# Editing a nanobody against a bacterial YfcL family protein

This site on a bacterial YfcL family protein poses a problem of mixed chemistry. Its largely helical surface combines hydrophobic side chains, glycines that leave the backbone accessible, and acidic groups that are costly to remove from water. Structures and binding effects here are model predictions, so experiments might show something different.

Target sequence: MLEKYEQVIDQWIEDIVNNGDDDALFASGYLQGHVAVVLAKLDDAQESDFAALENNMAECMALARKELEDADFALVQTAWLDLRDRLLA

Starting nanobody: QVQLVESGGGLVQPGGSLRLSCAASGRMFLVSAMNWVRQPPGKGLEWVSGIDRFGTDTTYADSVEGRFTIIRDNDKKMVYLQMTSLKTEDTAVYYCARTLPFSDTLEYEGQGTQVTVSS

Structure prediction before any mutation:
Amino acid sequence: MLEKYEQVIDQWIEDIVNNGDDDALFASGYLQGHVAVVLAKLDDAQESDFAALENNMAECMALARKELEDADFALVQTAWLDLRDRLLA
Amino acid sequence: QVQLVESGGGLVQPGGSLRLSCAASGRMFLVSAMNWVRQPPGKGLEWVSGIDRFGTDTTYADSVEGRFTIIRDNDKKMVYLQMTSLKTEDTAVYYCARTLPFSDTLEYEGQGTQVTVSS
Repeated sequence: MLEKYEQVIDQWIEDIVNNGDDDALFASGYLQGHVAVVLAKLDDAQESDFAALENNMAECMALARKELEDADFALVQTAWLDLRDRLLA
Repeated sequence: QVQLVESGGGLVQPGGSLRLSCAASGRMFLVSAMNWVRQPPGKGLEWVSGIDRFGTDTTYADSVEGRFTIIRDNDKKMVYLQMTSLKTEDTAVYYCARTLPFSDTLEYEGQGTQVTVSS
């Protein structure tokens, strides 16, 4: 499943490392940590459905809203929408 | 720029205990692995302990395992090093260091805190 998602995520990270600023580094670092946990959970459950990934990520985003200041959450949310679009492509 | 500020050092007898604190500022703390490193007198830096950004994976140098505990509090942006069974060889300046996302490099910003273990 998860091999194709991991390839997309690896490319997304590479783009940020090569071209990103501090905002991008923060947002992607925050997001990547949660995505890694979610993918591990889905792998253990033998689930590969994108809806399962998206539902678990929605929980992560709810936690992010509680943990982060509004400006920082907005960065993370924007990064998630970008990554999600890449995963669906 | 994020500042890392160490505190809690002091003079303690062998066998004693001490708790070091590291106060972090800025959002990058939340996405960084955190570490303690130390510099014994006249020697180079020696990695002591690390903790992942979530606080779930901790690692220790062999010389301190079983005696030191690294803890992080993400709400307060604090890292602690609980030291017990201290030995004279633990005498050093202790620094808090972070690893930014996607990097293996430790970053140091603080002055460190002196721990002296002596009779």

Numbering runs sequentially along each chain, with no antibody scheme. Each design was made from the running best, initially the starting nanobody, and compared with it.

## T to I at position 56

The binder's T56, which had no stable contact with the target, became isoleucine. Computed binding stayed about level, and the edit was not kept. Isoleucine found no lasting partner either, suggesting that this position lay outside the interface.

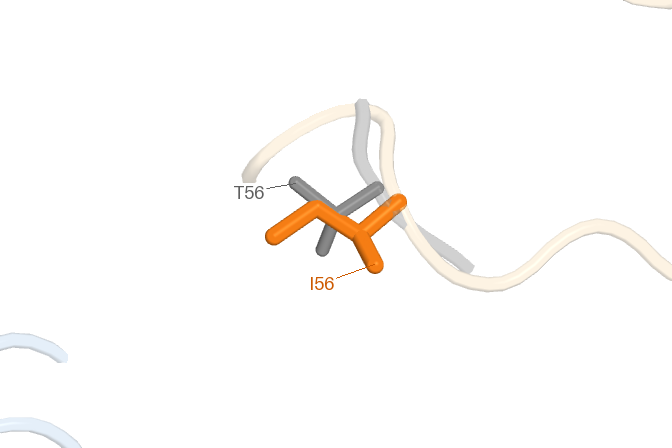
T to I at position 56, with the old side chain gray and the new one orange; target residues, blue in close-ups, are too distant to appear here. Only one of the repeated predictions is pictured each time, with dashes for its possible hydrogen bonds; only those that persist from model to model count as bonds in the text.

## R to F at position 27

Phenylalanine replaced the binder's R27, which lay against target D23, F26 and D72 and formed salt bridges with the aspartates. Computed binding went down sharply, and arginine stayed. The variant could not be placed reliably on the target. A neutral ring cannot pair with carboxylates as arginine does, so the loss of charge pairing was a likely cause.

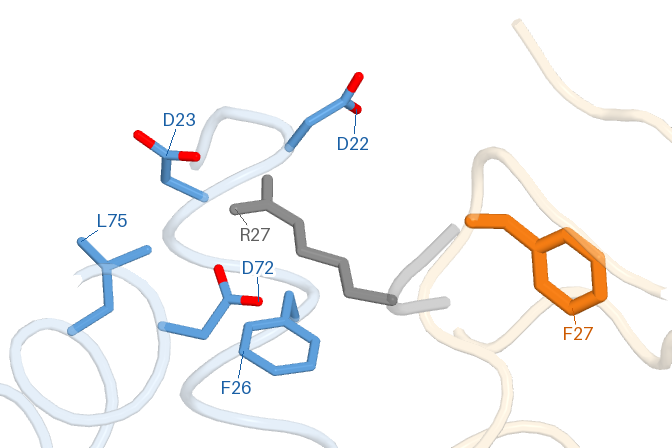
R to F at position 27, overlaid on the earlier pose beside target D23, F26 and D72.

## F to Y at position 102 and D to T at position 104

This design changed the binder's F102 to tyrosine and its D104 to threonine. F102 had touched target I13, V17, L25, S28, G29 and Q32, while D104 had no persistent partner. Computed binding went up, and both edits entered the running best.

Y102 still met target I13, V17 and L25, and it added hydrogen bonds to the S28 side chain and the backbone of S28 and G29. T104 made no stable contact. The new hydroxyl offered a plausible explanation, but neither edit was tried alone, so the gain belonged to the pair.

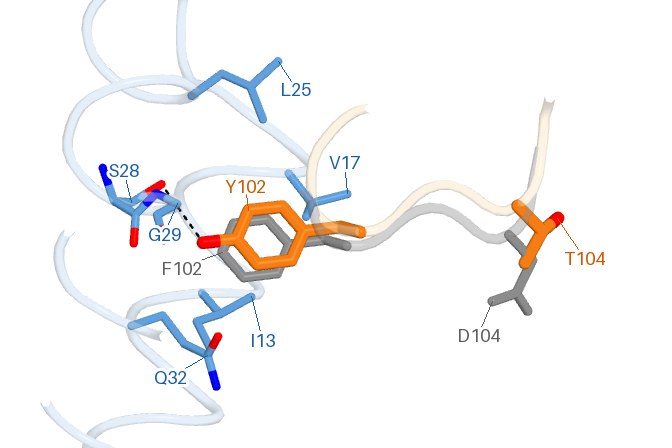
F to Y at position 102 and D to T at position 104, with target I13, V17, L25, S28 and G29.

## Y to Q at position 102

Glutamine took the place of the binder's Y102, which linked target I13, V17 and L25 with the polar groups of S28 and G29. The edit sent computed binding far down and was discarded. No dependable binding arrangement emerged. Glutamine can form hydrogen bonds, but probably offered too little nonpolar surface for this patch.

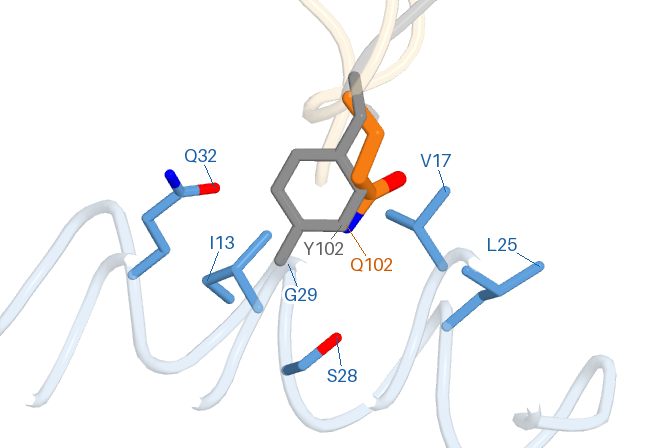
Y to Q at position 102, near target I13, V17, L25 and S28.

## R to M at position 53

The binder's R53, which rested on target Y30 and hydrogen-bonded to its backbone, became methionine. Computed binding rose, making this design the running best. M53 sat against target G33 instead. A flexible, uncharged side chain may have suited the surface over a glycine, though the contacts alone did not explain why the trade paid off.

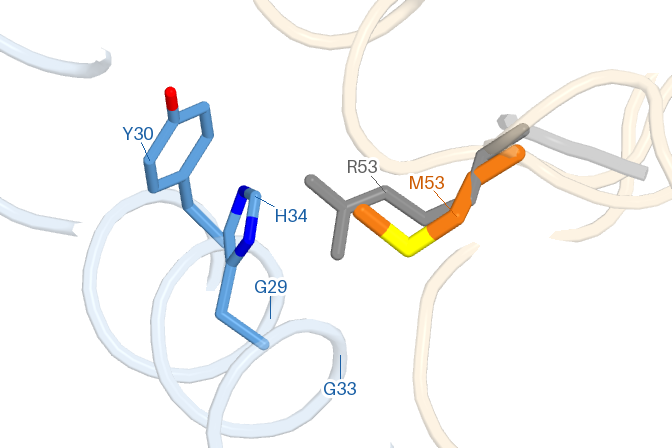
R to M at position 53, with target G29, Y30, G33 and H34.

## M to W at position 28

Tryptophan replaced the binder's M28, a neighbor of target L25 and F26. Computed binding went up, and the edit was carried forward. W28 retained those neighbors and reached target D22. Elsewhere, binder P101 lost touch with target L25, and binder R27 stopped packing against target D23 but kept the salt bridge. The broad indole ring probably covered enough surface to outweigh these losses.

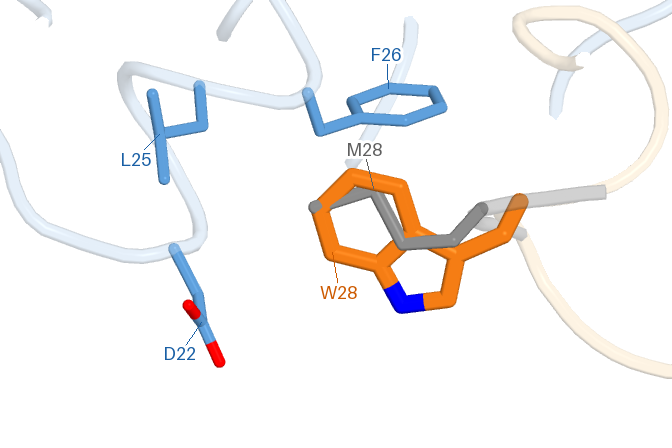
M to W at position 28, beside target D22, L25 and F26.

## P to D at position 101

The binder's P101, now resting only on target G29, was changed to aspartate. A large drop in computed binding followed, so proline remained. D101 merely grazed target G29 and Q32. An unpaired charge near the helix, the loss of proline's restraint on the loop, or both could have been responsible.

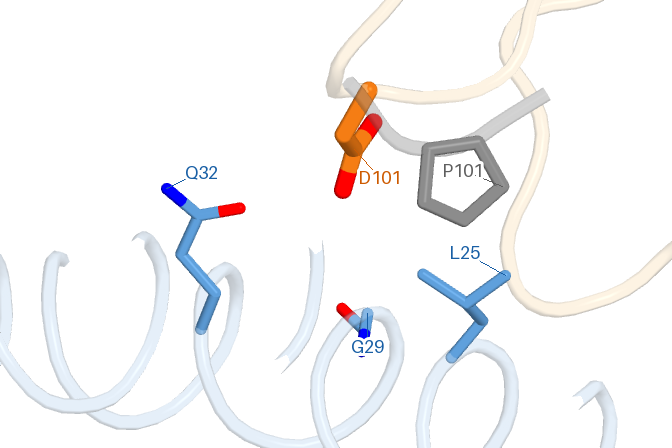
P to D at position 101, with target L25, G29 and Q32.

## W to S at position 28

Serine was substituted for the binder's W28, which covered target D22, L25 and F26. Computed binding fell steeply, and tryptophan was retained. Serine held no consistent contact, and binder L30 and M53 lost their respective contacts with target E67 and G33. The order of tryptophan, methionine and serine suggested that this position rewarded hydrophobic bulk.

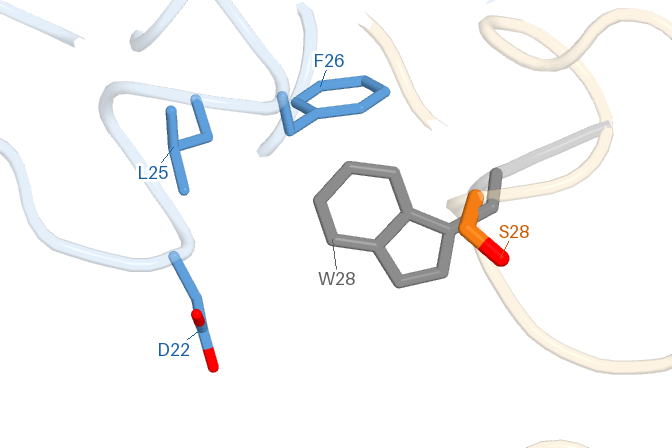
W to S at position 28, beside target D22, L25 and F26.

## F to Y at position 54

In the running best, the binder's F54 lay across target G33, H34 and V37. Changing it to tyrosine brought computed binding down, and the edit was dropped. Y54 touched G33 and H34 and hydrogen-bonded to their backbone, but no longer reached V37, while binder M53 came away from target G33. The new bonds apparently did not repay the lost packing and the cost of taking a hydroxyl out of water.

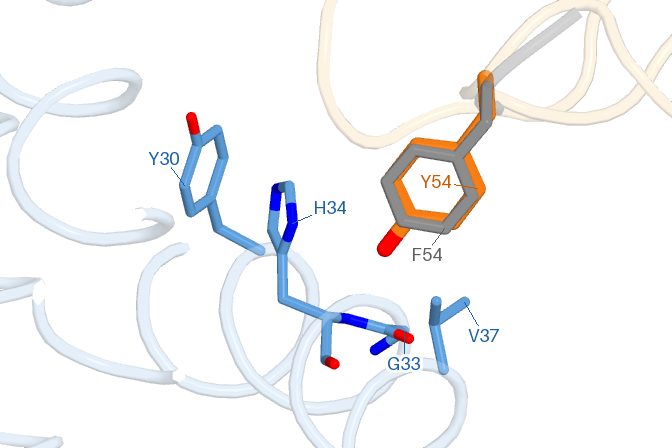
F to Y at position 54, with target G33, H34 and V37.

## Y to W at position 102

This design put tryptophan in place of the binder's Y102, which nestled against target I13, V17, L25 and S28 and hydrogen-bonded to S28 and G29. Computed binding went down, leaving the running best unchanged. W102 touched all of those residues, plus target Q32, but made none of the hydrogen bonds. A larger ring seemed a poor trade for a well-placed hydroxyl.

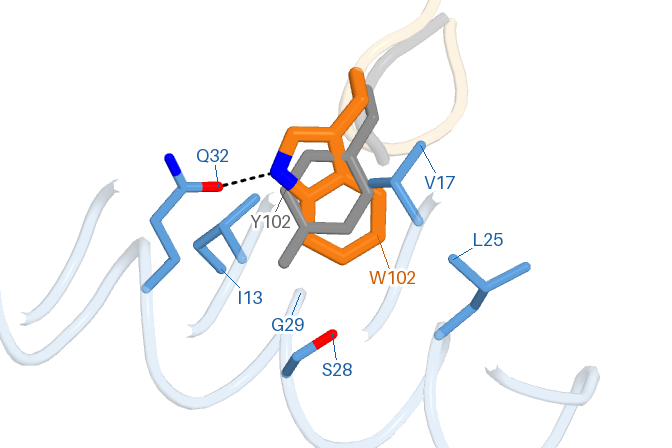
Y to W at position 102, among target I13, V17, L25, S28, G29 and Q32.

## V to A at position 31

The binder's V31, in contact with target F26, G29 and Y30, was shortened to alanine. There was little change in computed binding, and valine stayed. A31 kept F26 and Y30 but lost G29. Binder L30 and M53 gained contact with target Y30, and binder Y102 packed against target G29, while binder W28 lost target D22. These shifts may have roughly cancelled out.

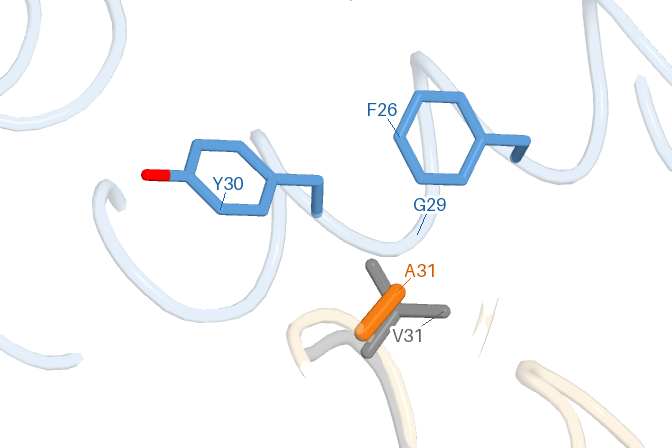
V to A at position 31, facing target F26, G29 and Y30.

## F to R at position 54

Arginine replaced the binder's F54 over target G33, H34 and V37. Computed binding declined, so phenylalanine was kept. R54 touched and hydrogen-bonded to H34 and formed a salt bridge with target E67, and binder M53 gained target Y30. As with tyrosine, the added polar bonds seemed worth less than the nonpolar contact given up, here with G33 and V37.

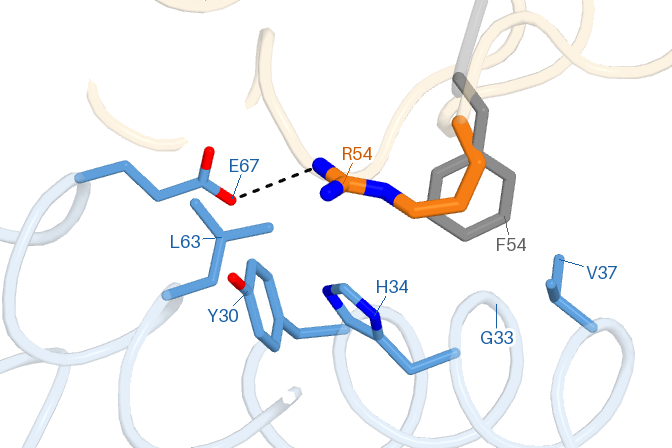
F to R at position 54, with target G33, H34, V37 and E67.

## V to E at position 31

The binder's V31, set against target F26, G29 and Y30, became glutamate. Computed binding went down by a wide margin, and the edit was rejected. E31 had the same neighbors, but binder W28 lost target D22 and binder P101 lost target G29. Since alanine had been tolerated, the likely trouble was a longer, charged side chain in a snug spot on an acidic target.

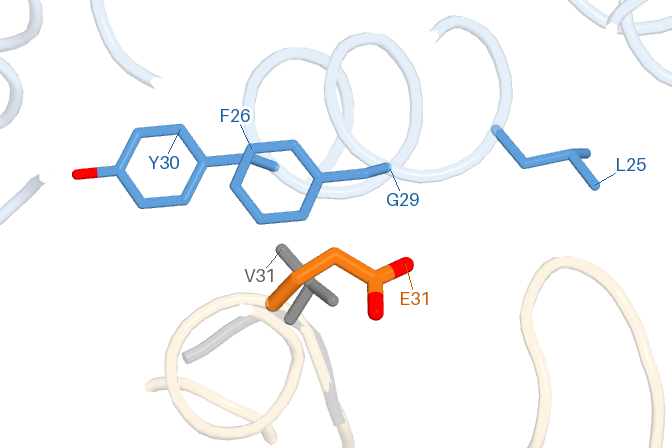
V to E at position 31, near target L25, F26, G29 and Y30.

## Y to L at position 102

Leucine replaced the binder's Y102, whose partners were target I13, V17, L25, S28 and G29. This lowered computed binding and was not carried forward. L102 reached only I13 and L25, although binder P101 regained target L25. Leucine appeared to fill part of the hydrophobic patch, without tyrosine's reach or hydrogen bonds.

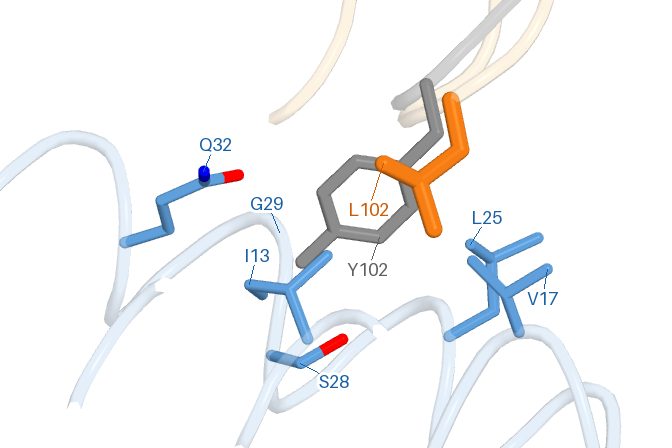
Y to L at position 102, with target I13, V17, L25 and S28.

## Y to D at position 102

The binder's Y102, with its ring by target I13, V17 and L25 and its hydrogen bonds to S28 and G29, was changed to aspartate. Computed binding dropped heavily, and tyrosine stayed. D102 touched only V17. Like glutamine, it fared worse than the hydrophobic replacements, suggesting that nonpolar coverage was the first requirement here.

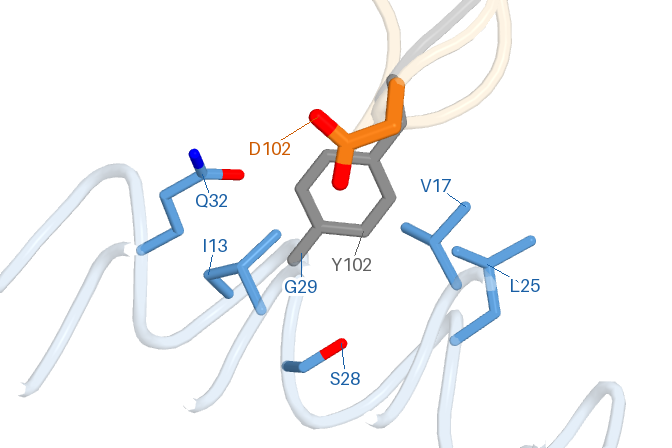
Y to D at position 102, near target I13, V17, L25 and G29.

## R to N at position 27 and V to Y at position 31

The binder's R27 became asparagine and its V31 became tyrosine. R27 had paired with target D23 and D72 and leaned on F26, while V31 had touched target F26, G29 and Y30. Computed binding went far down, and neither edit was kept. The variant's position on the target was uncertain. Lost salt bridges and crowding by tyrosine were both plausible causes, and this design could not separate them.

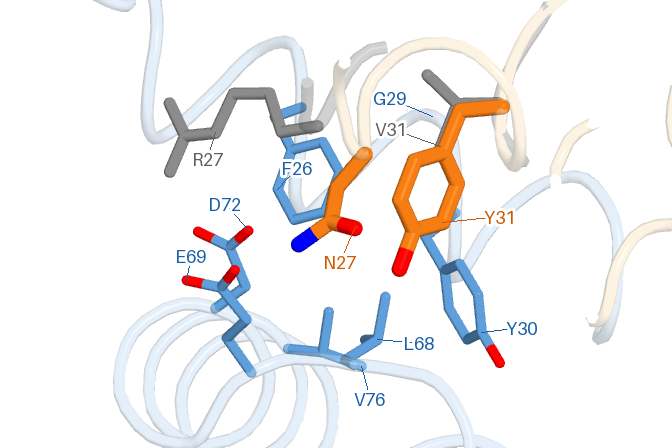
R to N at position 27 and V to Y at position 31, overlaid on the earlier pose with target F26, G29, Y30 and D72.

## The final design

The overall best carried M to W at position 28, R to M at position 53, F to Y at position 102 and D to T at position 104. Its computed binding was far above that of the starting nanobody, and its interface was predicted with confidence.

Final sequence: QVQLVESGGGLVQPGGSLRLSCAASGRWFLVSAMNWVRQPPGKGLEWVSGIDMFGTDTTYADSVEGRFTIIRDNDKKMVYLQMTSLKTEDTAVYYCARTLPYSTTLEYEGQGTQVTVSS

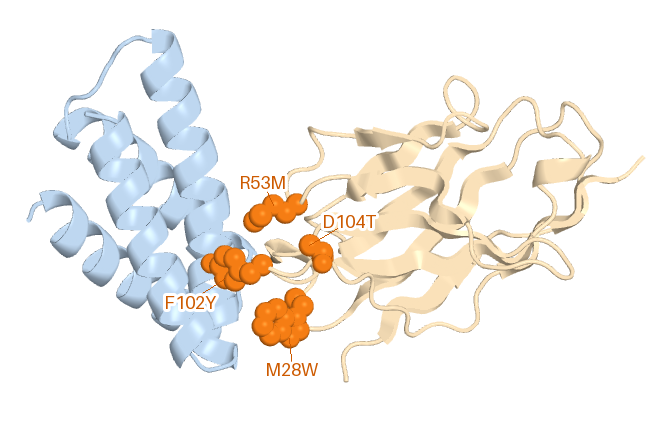
The whole final complex, with the target pale blue, the binder pale orange and the side chains that differ from the start as orange spheres.

## What this target wants from a binder

The predictions favored broad hydrophobic coverage with a few well-placed polar groups. At binder position 102 they preferred tyrosine, which covered target I13, V17 and L25 while hydrogen-bonding to S28 and G29. They also favored arginine at 27 facing target D23 and D72, tryptophan at 28 over target L25 and F26, and phenylalanine at 54 across target G33, H34 and V37. Around these, they supported methionine at 53, proline at 101 and a small nonpolar residue at 31.

The predictions argued against removing the charge at binder position 27, placing acids at 31, 101 or 102, and swapping the rings at 28 or 102 for smaller polar side chains. They also disfavored extra hydrogen bonds or a salt bridge at 54 when these came at the expense of nonpolar contact.